The starting design is a nanobody that sits against helices and adjoining loops of its target, a phage-related protein from Micrococcales. All structures and binding effects here are model predictions, and experiments might show otherwise.

Target sequence: MRDVDIRAALIAGIRREHPDSTENRVWSELAVVLGASRVDVCLVNDTLTGWEIKSPRDNFDRLDAQIRHYDQVLDFAHIVVTSKDIQRARARVPARWGIVEAIEQDGVVSLRRRRQARRNRRVDPLSLAQLLWRNEAMDELGTRGVRGSWSKATRWDLWDALVAALTVEELRAAVRGRLKARPAREADRPYKQDGATLPQRAT

Starting nanobody: QLQLVESGGGLVQAGGSLRLSCTASGSVYLMGWFRQGPGKEREFVAYINLGSGNTYYADSVKGRFTISRDNAKNTLYLQMNSLKSEDTAVYYCAALSRELGYRKVWGKGTRVTVSS

Co-folded model of the target and the binder:
Amino acid sequence: MRDVDIRAALIAGIRREHPDSTENRVWSELAVVLGASRVDVCLVNDTLTGWEIKSPRDNFDRLDAQIRHYDQVLDFAHIVVTSKDIQRARARVPARWGIVEAIEQDGVVSLRRRRQARRNRRVDPLSLAQLLWRNEAMDELGTRGVRGSWSKATRWDLWDALVAALTVEELRAAVRGRLKARPAREADRPYKQDGATLPQRAT
Amino acid sequence: QLQLVESGGGLVQAGGSLRLSCTASGSVYLMGWFRQGPGKEREFVAYINLGSGNTYYADSVKGRFTISRDNAKNTLYLQMNSLKSEDTAVYYCAALSRELGYRKVWGKGTRVTVSS
């Protein structure tokens, strides 16, 4: 069972549970903490939810860092593993994290929830602000009437201004709104908007 | 523990001036001012990055208020000129510390009342 098969099944399942594409956006490989980690699959709606996929061939060597980085930005986090790694995943991820089992039968990958994720109440405001592009950061500050010398500002200056001027809840709302509004990338293409949303199975 | 102590609030006539101070007890990265008027939510006023010296202001106060610092005393100032009745609020000092994960720490506030 390959990572690409688990990923396709996961995205298809997310889109079935969240069919309104005006309210829900799936992101692949969202860079967090200035690229220190990439979240395999994200769902953006009124929360930011992420899944880390550990295929049977993956080791867990980077998992502690991934947990720290994911918990800086995600409202809900999950690990996705096969049956053999369930107990290992349970021992490694915080109790707040969800656990999803990937099961293969007759070449078809399906997913089963083994543990419900619970809300993360300790997201890092700077790490949230760093998810915004320069122009998005400038627009959010302008909407709130925050004035500065933006033509000379670095991205760090803009992120500092966001953290200073906005509450954590305002930052969460801004980040989710901007992530939902960004143009589609080629990596998002396995899912069509017209409801033909399931990935093609290997034959 | 990072602690913030504000001072300088009071009663002033419209068109007048006040200077607020805020002293931090620990290492800080950003410092600024927020305010909460009667029946309103807390709103941003101004902040300064203590490393770069860059300053940022709300549109409602730009040109009238000036934020500054004294790094040797770990003290933030807000000079408020041309005060209006709309500036009546409790003013809160806020600071960010890298050691606290960039979460805001708040002072207890100092009251400013601008009479017509």

Numbering runs sequentially along each chain, not by an antibody scheme. The binder ends at residue 116, so higher numbers belong to the target.

The binder's Tyr29 and Asn49 hydrogen-bond to the target's Asp160, while Phe34, Phe44, Tyr47, Tyr56 and Leu96 cover a nonpolar surface that includes Val146, Trp150, Ala161, Val163, Ala164 and Ala165. Tyr57 and Asp59 pair backbone to backbone with Arg147 and Gly145, and Asp59 also forms a salt bridge with Arg147. Tyr102 rests on Leu126, and Arg103 and Lys104 hydrogen-bond to the target's main chain. This design is the first baseline, and each variant is made from, and compared with, the best design so far.

Tyr47→Arg + Tyr56→Met is predicted to bind more weakly. Both tyrosines lie against the target's Ala161, and the variant has no reliable pose. A charge may be unwelcome on this nonpolar surface, but the two substitutions are not separated.

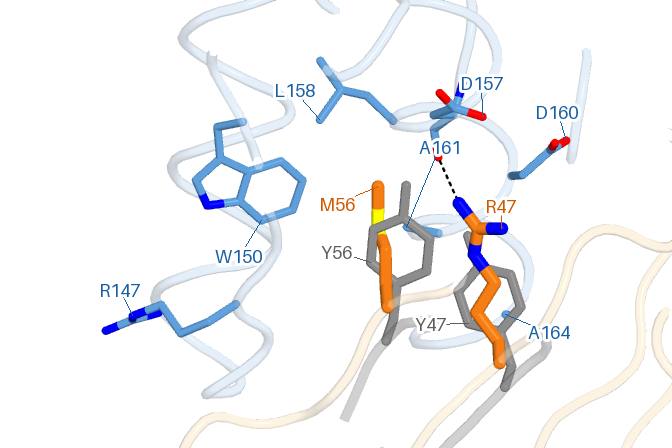
Tyr47→Arg + Tyr56→Met near Trp150, Ala161 and Ala164, with old side chains gray, new ones orange and target residues blue. Here and below, any dashes link polar atoms that lie close in one sampled model; the text goes by what most predictions agree on, which may be fewer bonds.

With Lys104→Arg, computed binding goes down. The lysine hydrogen-bonds to the target backbone at Val163 and Leu166. Arginine's placement is uncertain, but since it keeps the charge, shape probably matters here.

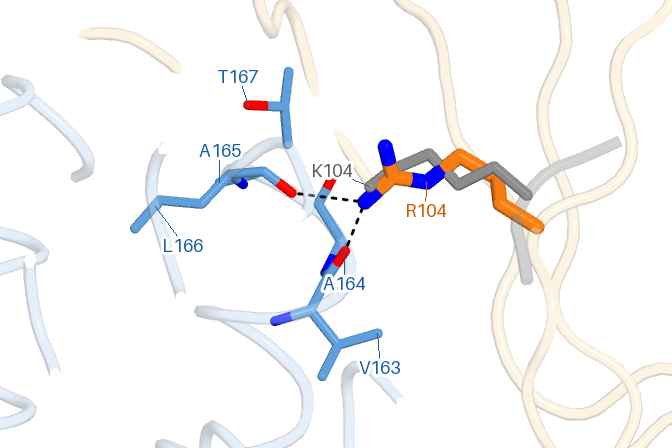
Lys104→Arg beside the target's Val163, Ala164 and Leu166.

Leu30→Lys is predicted to be deleterious. The leucine lies against the target's Asp160, where lysine could in principle form a salt bridge, but no dependable pose emerges to support one.

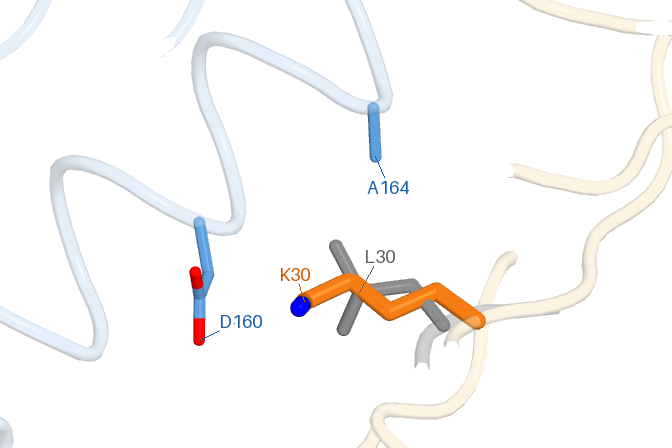
Leu30→Lys near the target's Asp160 and Ala164.

Tyr56→Gln + Leu96→Tyr ranks lower. The original residues cover the target's Gly148, Trp150, Ala161 and Val163. The new contacts cannot be assigned, and either substitution could be disturbing that packing.

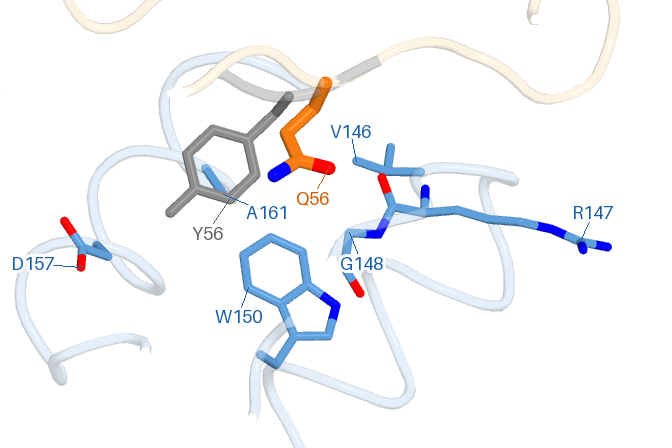
Tyr56→Gln among the target's Gly148, Trp150 and Ala161.

Tyr102→Leu is predicted to be neutral. The tyrosine's contact with the target's Leu126 may not require a ring, although the modelled complex is too uncertain to show leucine taking over.

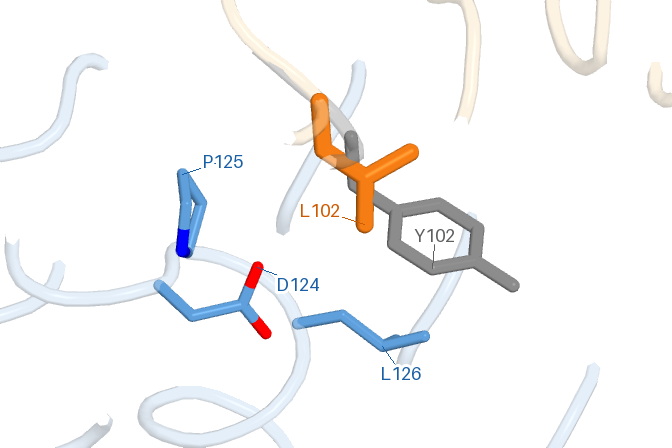
Tyr102→Leu beside the target's Asp124, Pro125 and Leu126.

Tyr47→Met + Thr55→Phe leaves computed binding about the same. Methionine keeps the packing against the target's Ala161 and Ala164 but loses the hydrogen bond to the Ala161 backbone, suggesting that this bond is dispensable. Thr55 only grazes Arg147 and Gly148, and phenylalanine finds no consistent partner. Neither substitution is kept.

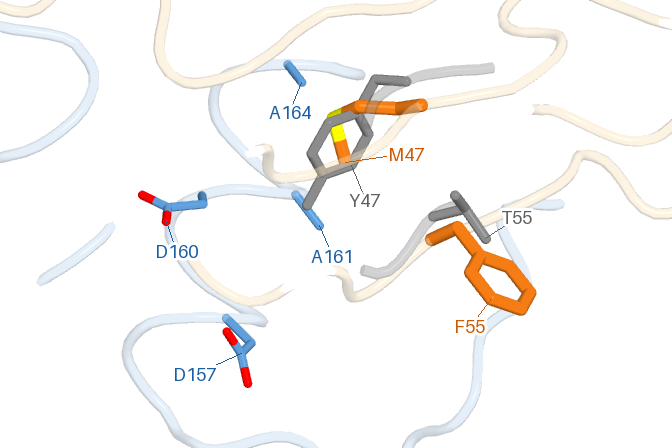
Tyr47→Met + Thr55→Phe with the target's Ala161 and Ala164.

For Asn49→Tyr, predicted binding is weaker. The compact amide donates a hydrogen bond to the target's Asp160. A long aromatic side chain probably cannot reproduce that geometry, though there is no trustworthy pose to check.

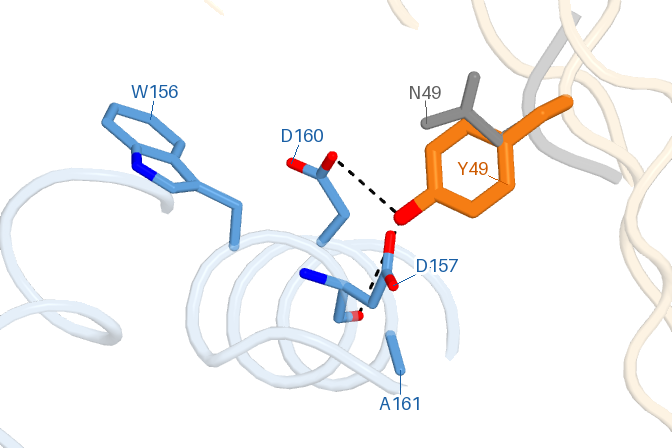
Asn49→Tyr near the target's Trp156, Asp157 and Asp160.

Tyr29→Ala + Lys104→Ile ranks lower. The variant cannot be placed with confidence, but neither new side chain can hydrogen-bond as the old ones do, to the target's Asp160 and backbone respectively. Either loss could contribute.

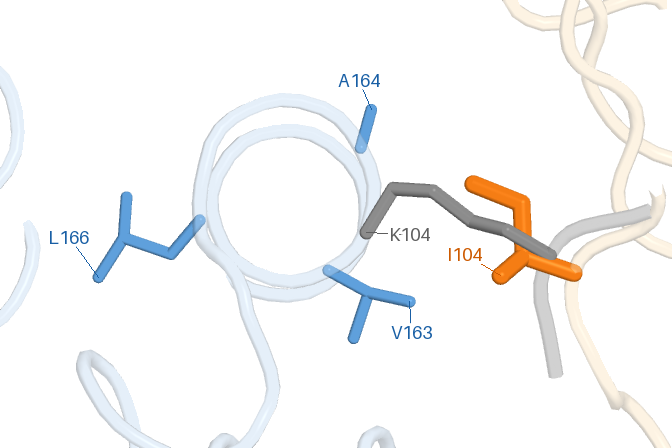
Lys104→Ile, laid onto the earlier design's pose, beside the target's Val163, Ala164 and Leu166.

Thr55→Leu + Tyr56→Met is predicted to bind more tightly. Methionine retains the contacts with the target's Trp150 and Ala161 and trades Gly148 for Val146, while leucine, like threonine, only brushes Arg147 and Gly148. A flexible nonpolar chain may settle well on this patch, but the gain belongs to the pair, which enters the baseline.

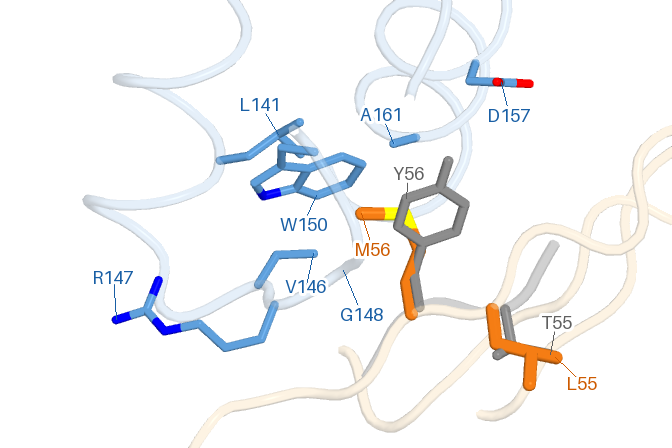
Thr55→Leu + Tyr56→Met with the target's Val146, Arg147, Trp150 and Ala161.

With Tyr29→Ile + Tyr102→Phe, computed binding goes down sharply. Isoleucine cannot make Tyr29's hydrogen bond to the target's Asp160, and phenylalanine removes the hydroxyl from the ring on Leu126. Without a credible pose, the size of the drop is unexplained.

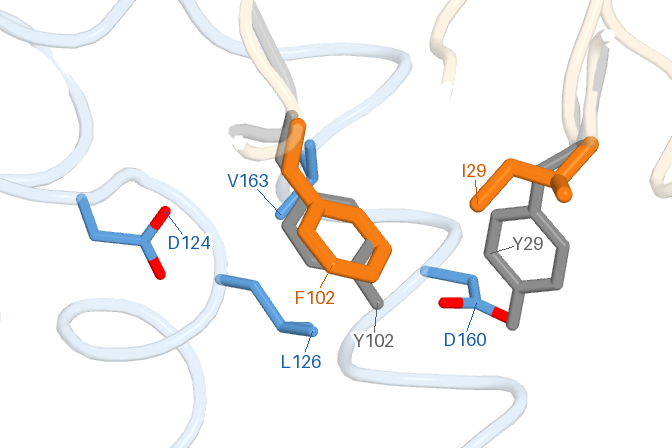
Tyr29→Ile + Tyr102→Phe near the target's Asp160, Asp124 and Leu126.

Tyr102→Asn ranks about level with the baseline. Asparagine still touches the target's Leu126 and adds a hydrogen bond to Asp124, but the binder's Tyr29 loses its bond to Asp160. The two effects may cancel, and the baseline stands.

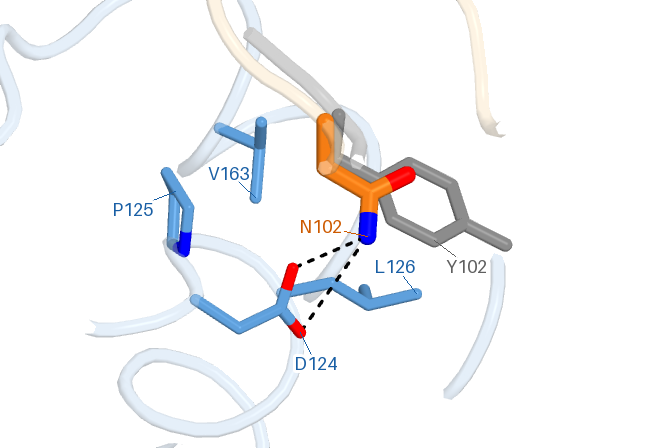
Tyr102→Asn beside the target's Asp124, Pro125 and Leu126.

Tyr102→Val is predicted to bind more weakly. Its contacts are unresolved. Given that leucine and asparagine are tolerated, valine may be too short, or branch too near the backbone, to fit against the target's Leu126.

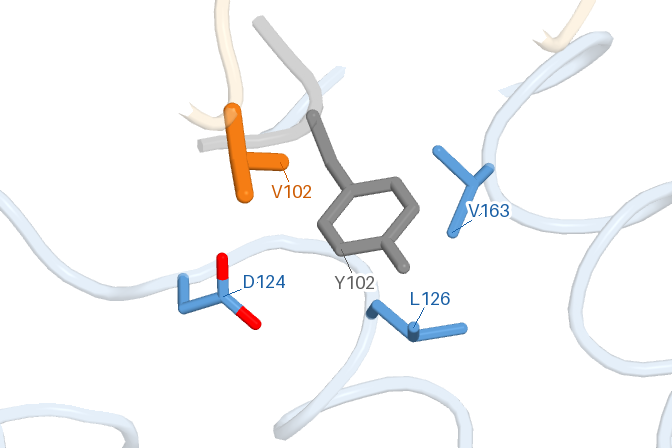
Tyr102→Val, laid onto the earlier design's pose, near the target's Asp124 and Leu126.

Leu96→Phe is predicted to be deleterious. The ring keeps leucine's contact with the target's Val163 and also reaches Ala164, but the binder's Lys104 loses both its packing and its backbone hydrogen bond at Ala164. The added bulk seems to displace a useful neighbour.

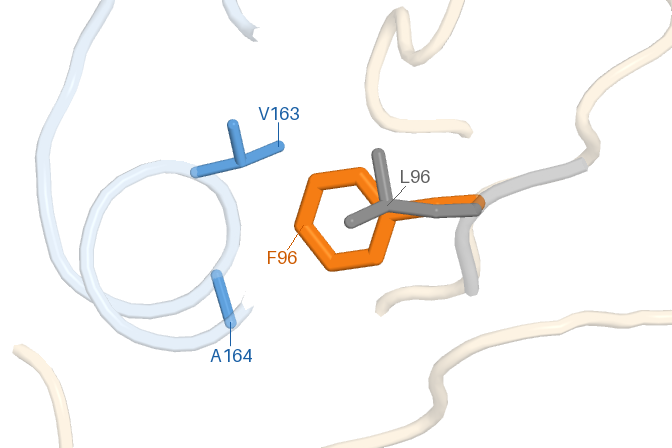
Leu96→Phe with the target's Val163 and Ala164.

For Leu96→Asn, predicted binding is much stronger. Asparagine itself hardly meets the target's Val163, but the binder's Leu30 now packs against Val163 and Ala164, and Met56 reaches Ala164, although Lys104 gives up its packing there. A smaller, polar residue plausibly lets the surrounding side chains seat better on the helix. This variant becomes the baseline.

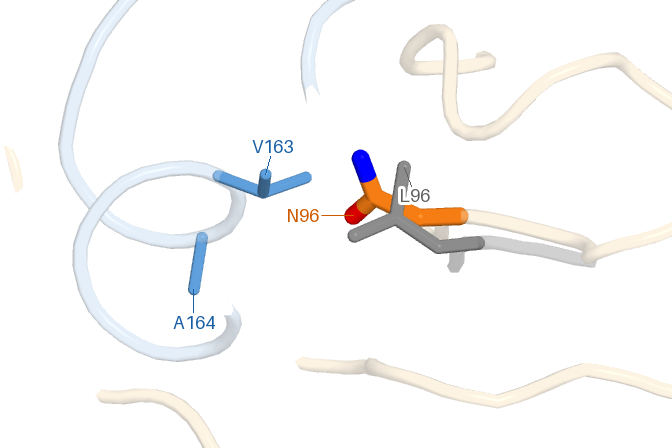
Leu96→Asn with the target's Val163 and Ala164.

With Met56→Tyr + Tyr102→Asn, computed binding goes up. The restored tyrosine covers the target's Trp150, Ala161 and Ala164, as methionine does. Asn102 hydrogen-bonds to Asp124 and lies along Asp124, Pro125 and Leu126. Meanwhile, the binder's Tyr29 leaves Asp160, and Arg103 loses its bond to the Val123 backbone. Asn102 alone is neutral in the earlier baseline, so the gain may depend on Tyr56, Asn96 or both. Both substitutions are carried forward.

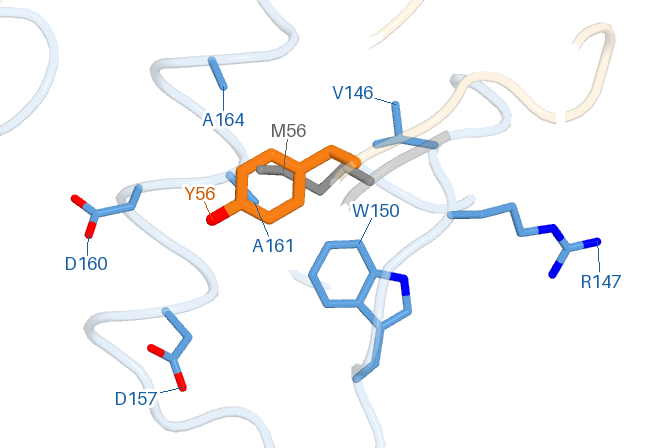
Met56→Tyr among the target's Trp150, Ala161 and Ala164.

Asn96→Tyr ranks far lower. A large ring replaces a residue that only skims the target's Val163, and no convincing pose results. Crowding is a likely cause, as with phenylalanine.

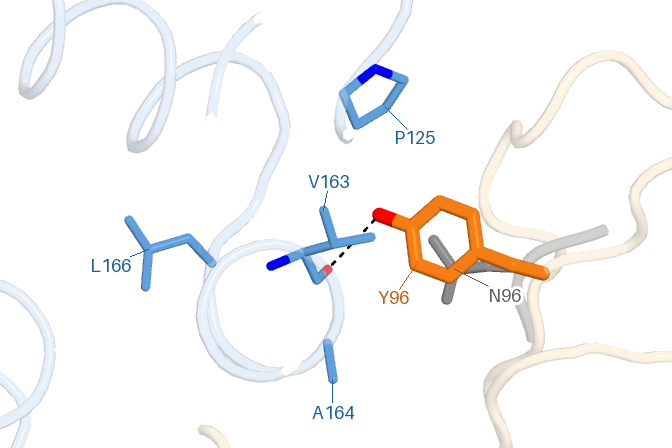
Asn96→Tyr near the target's Pro125, Val163 and Ala164.

Asn96→Val + Asn102→Tyr is predicted to bind much more weakly. Valine presses on the target's Val163, while tyrosine keeps only Leu126 and forfeits the Asp124 hydrogen bond. The binder's Tyr29 and Leu30 return to Asp160, and Tyr56 comes off Ala164. This looks like a slide back toward the earlier seating, though neither substitution can be blamed alone.

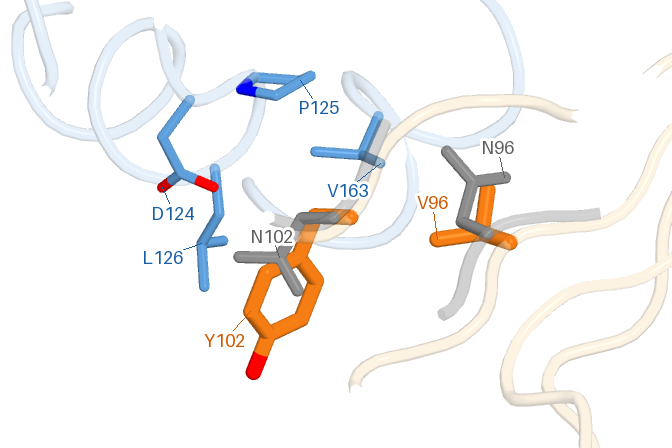
Asn96→Val + Asn102→Tyr with the target's Asp124, Leu126 and Val163.

Leu30→Trp + Tyr47→Phe is predicted to be strongly deleterious. Tryptophan exchanges the target's Val163 for Asp160, and phenylalanine spreads from Ala164 onto Asp160 and Ala161. The binder's Asn49 and Ser52 gain hydrogen bonds to Asp157, but Phe34 loses Ala165, and Tyr56 leaves Ala161 and Ala164 for Gly148. The new contacts apparently do not repay the disrupted packing over the alanines.

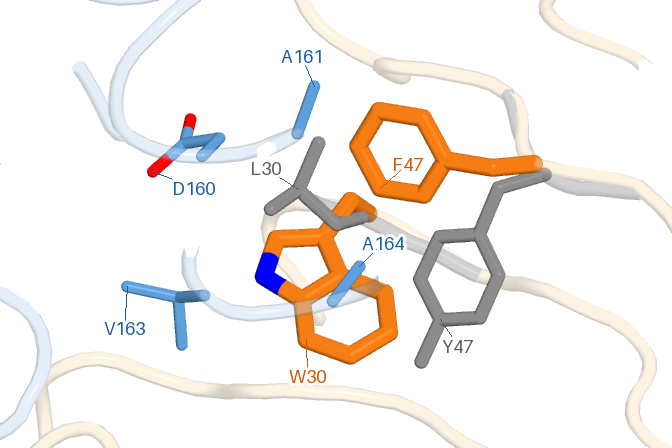
Leu30→Trp + Tyr47→Phe, with the old binder laid onto the new pose, near the target's Asp160, Ala161, Val163 and Ala164.

The best design overall carries Thr55→Leu + Leu96→Asn + Tyr102→Asn. It is predicted to bind much more tightly than the start, and its interface is modelled with confidence.

Final nanobody: QLQLVESGGGLVQAGGSLRLSCTASGSVYLMGWFRQGPGKEREFVAYINLGSGNLYYADSVKGRFTISRDNAKNTLYLQMNSLKSEDTAVYYCAANSRELGNRKVWGKGTRVTVSS

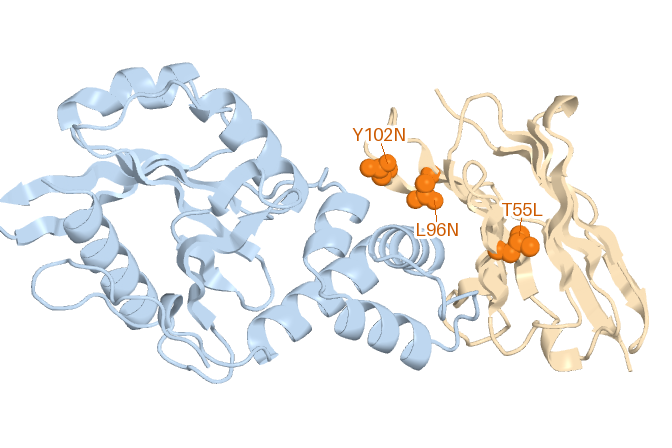
The whole final complex, with the target pale blue, the binder pale orange and side chains that differ from the start as orange spheres.

The predictions favor a binder that fits closely over the target's alanine-rich helix and neighbouring Val146 and Trp150, using nonpolar or aromatic side chains at Leu30, Phe34, Phe44, Tyr47 and Tyr56. Methionine can also supply the packing at 47 or 56. Around this core they favor polar anchors: Asn49 on Asp160, Lys104 on the backbone at the helix end, and Asn102 on Asp124, the last in company with Tyr56 and Asn96. The backbone pairing by Tyr57 and Asp59, the salt bridge to Arg147 and Arg103's hold on the Arg122 backbone all persist, though these positions, like the two phenylalanines, are untested. Leu55 has no separately established role.

The clearest preference is for a small polar residue, asparagine, at binder position 96, where less direct contact accompanies better packing nearby. The predictions argue against aromatic rings at 96, tyrosine at 49, lysine at 30, valine at 102 and arginine at 104, and against gaining contacts elsewhere at the cost of the fit over the target's Ala161, Ala164 and Ala165.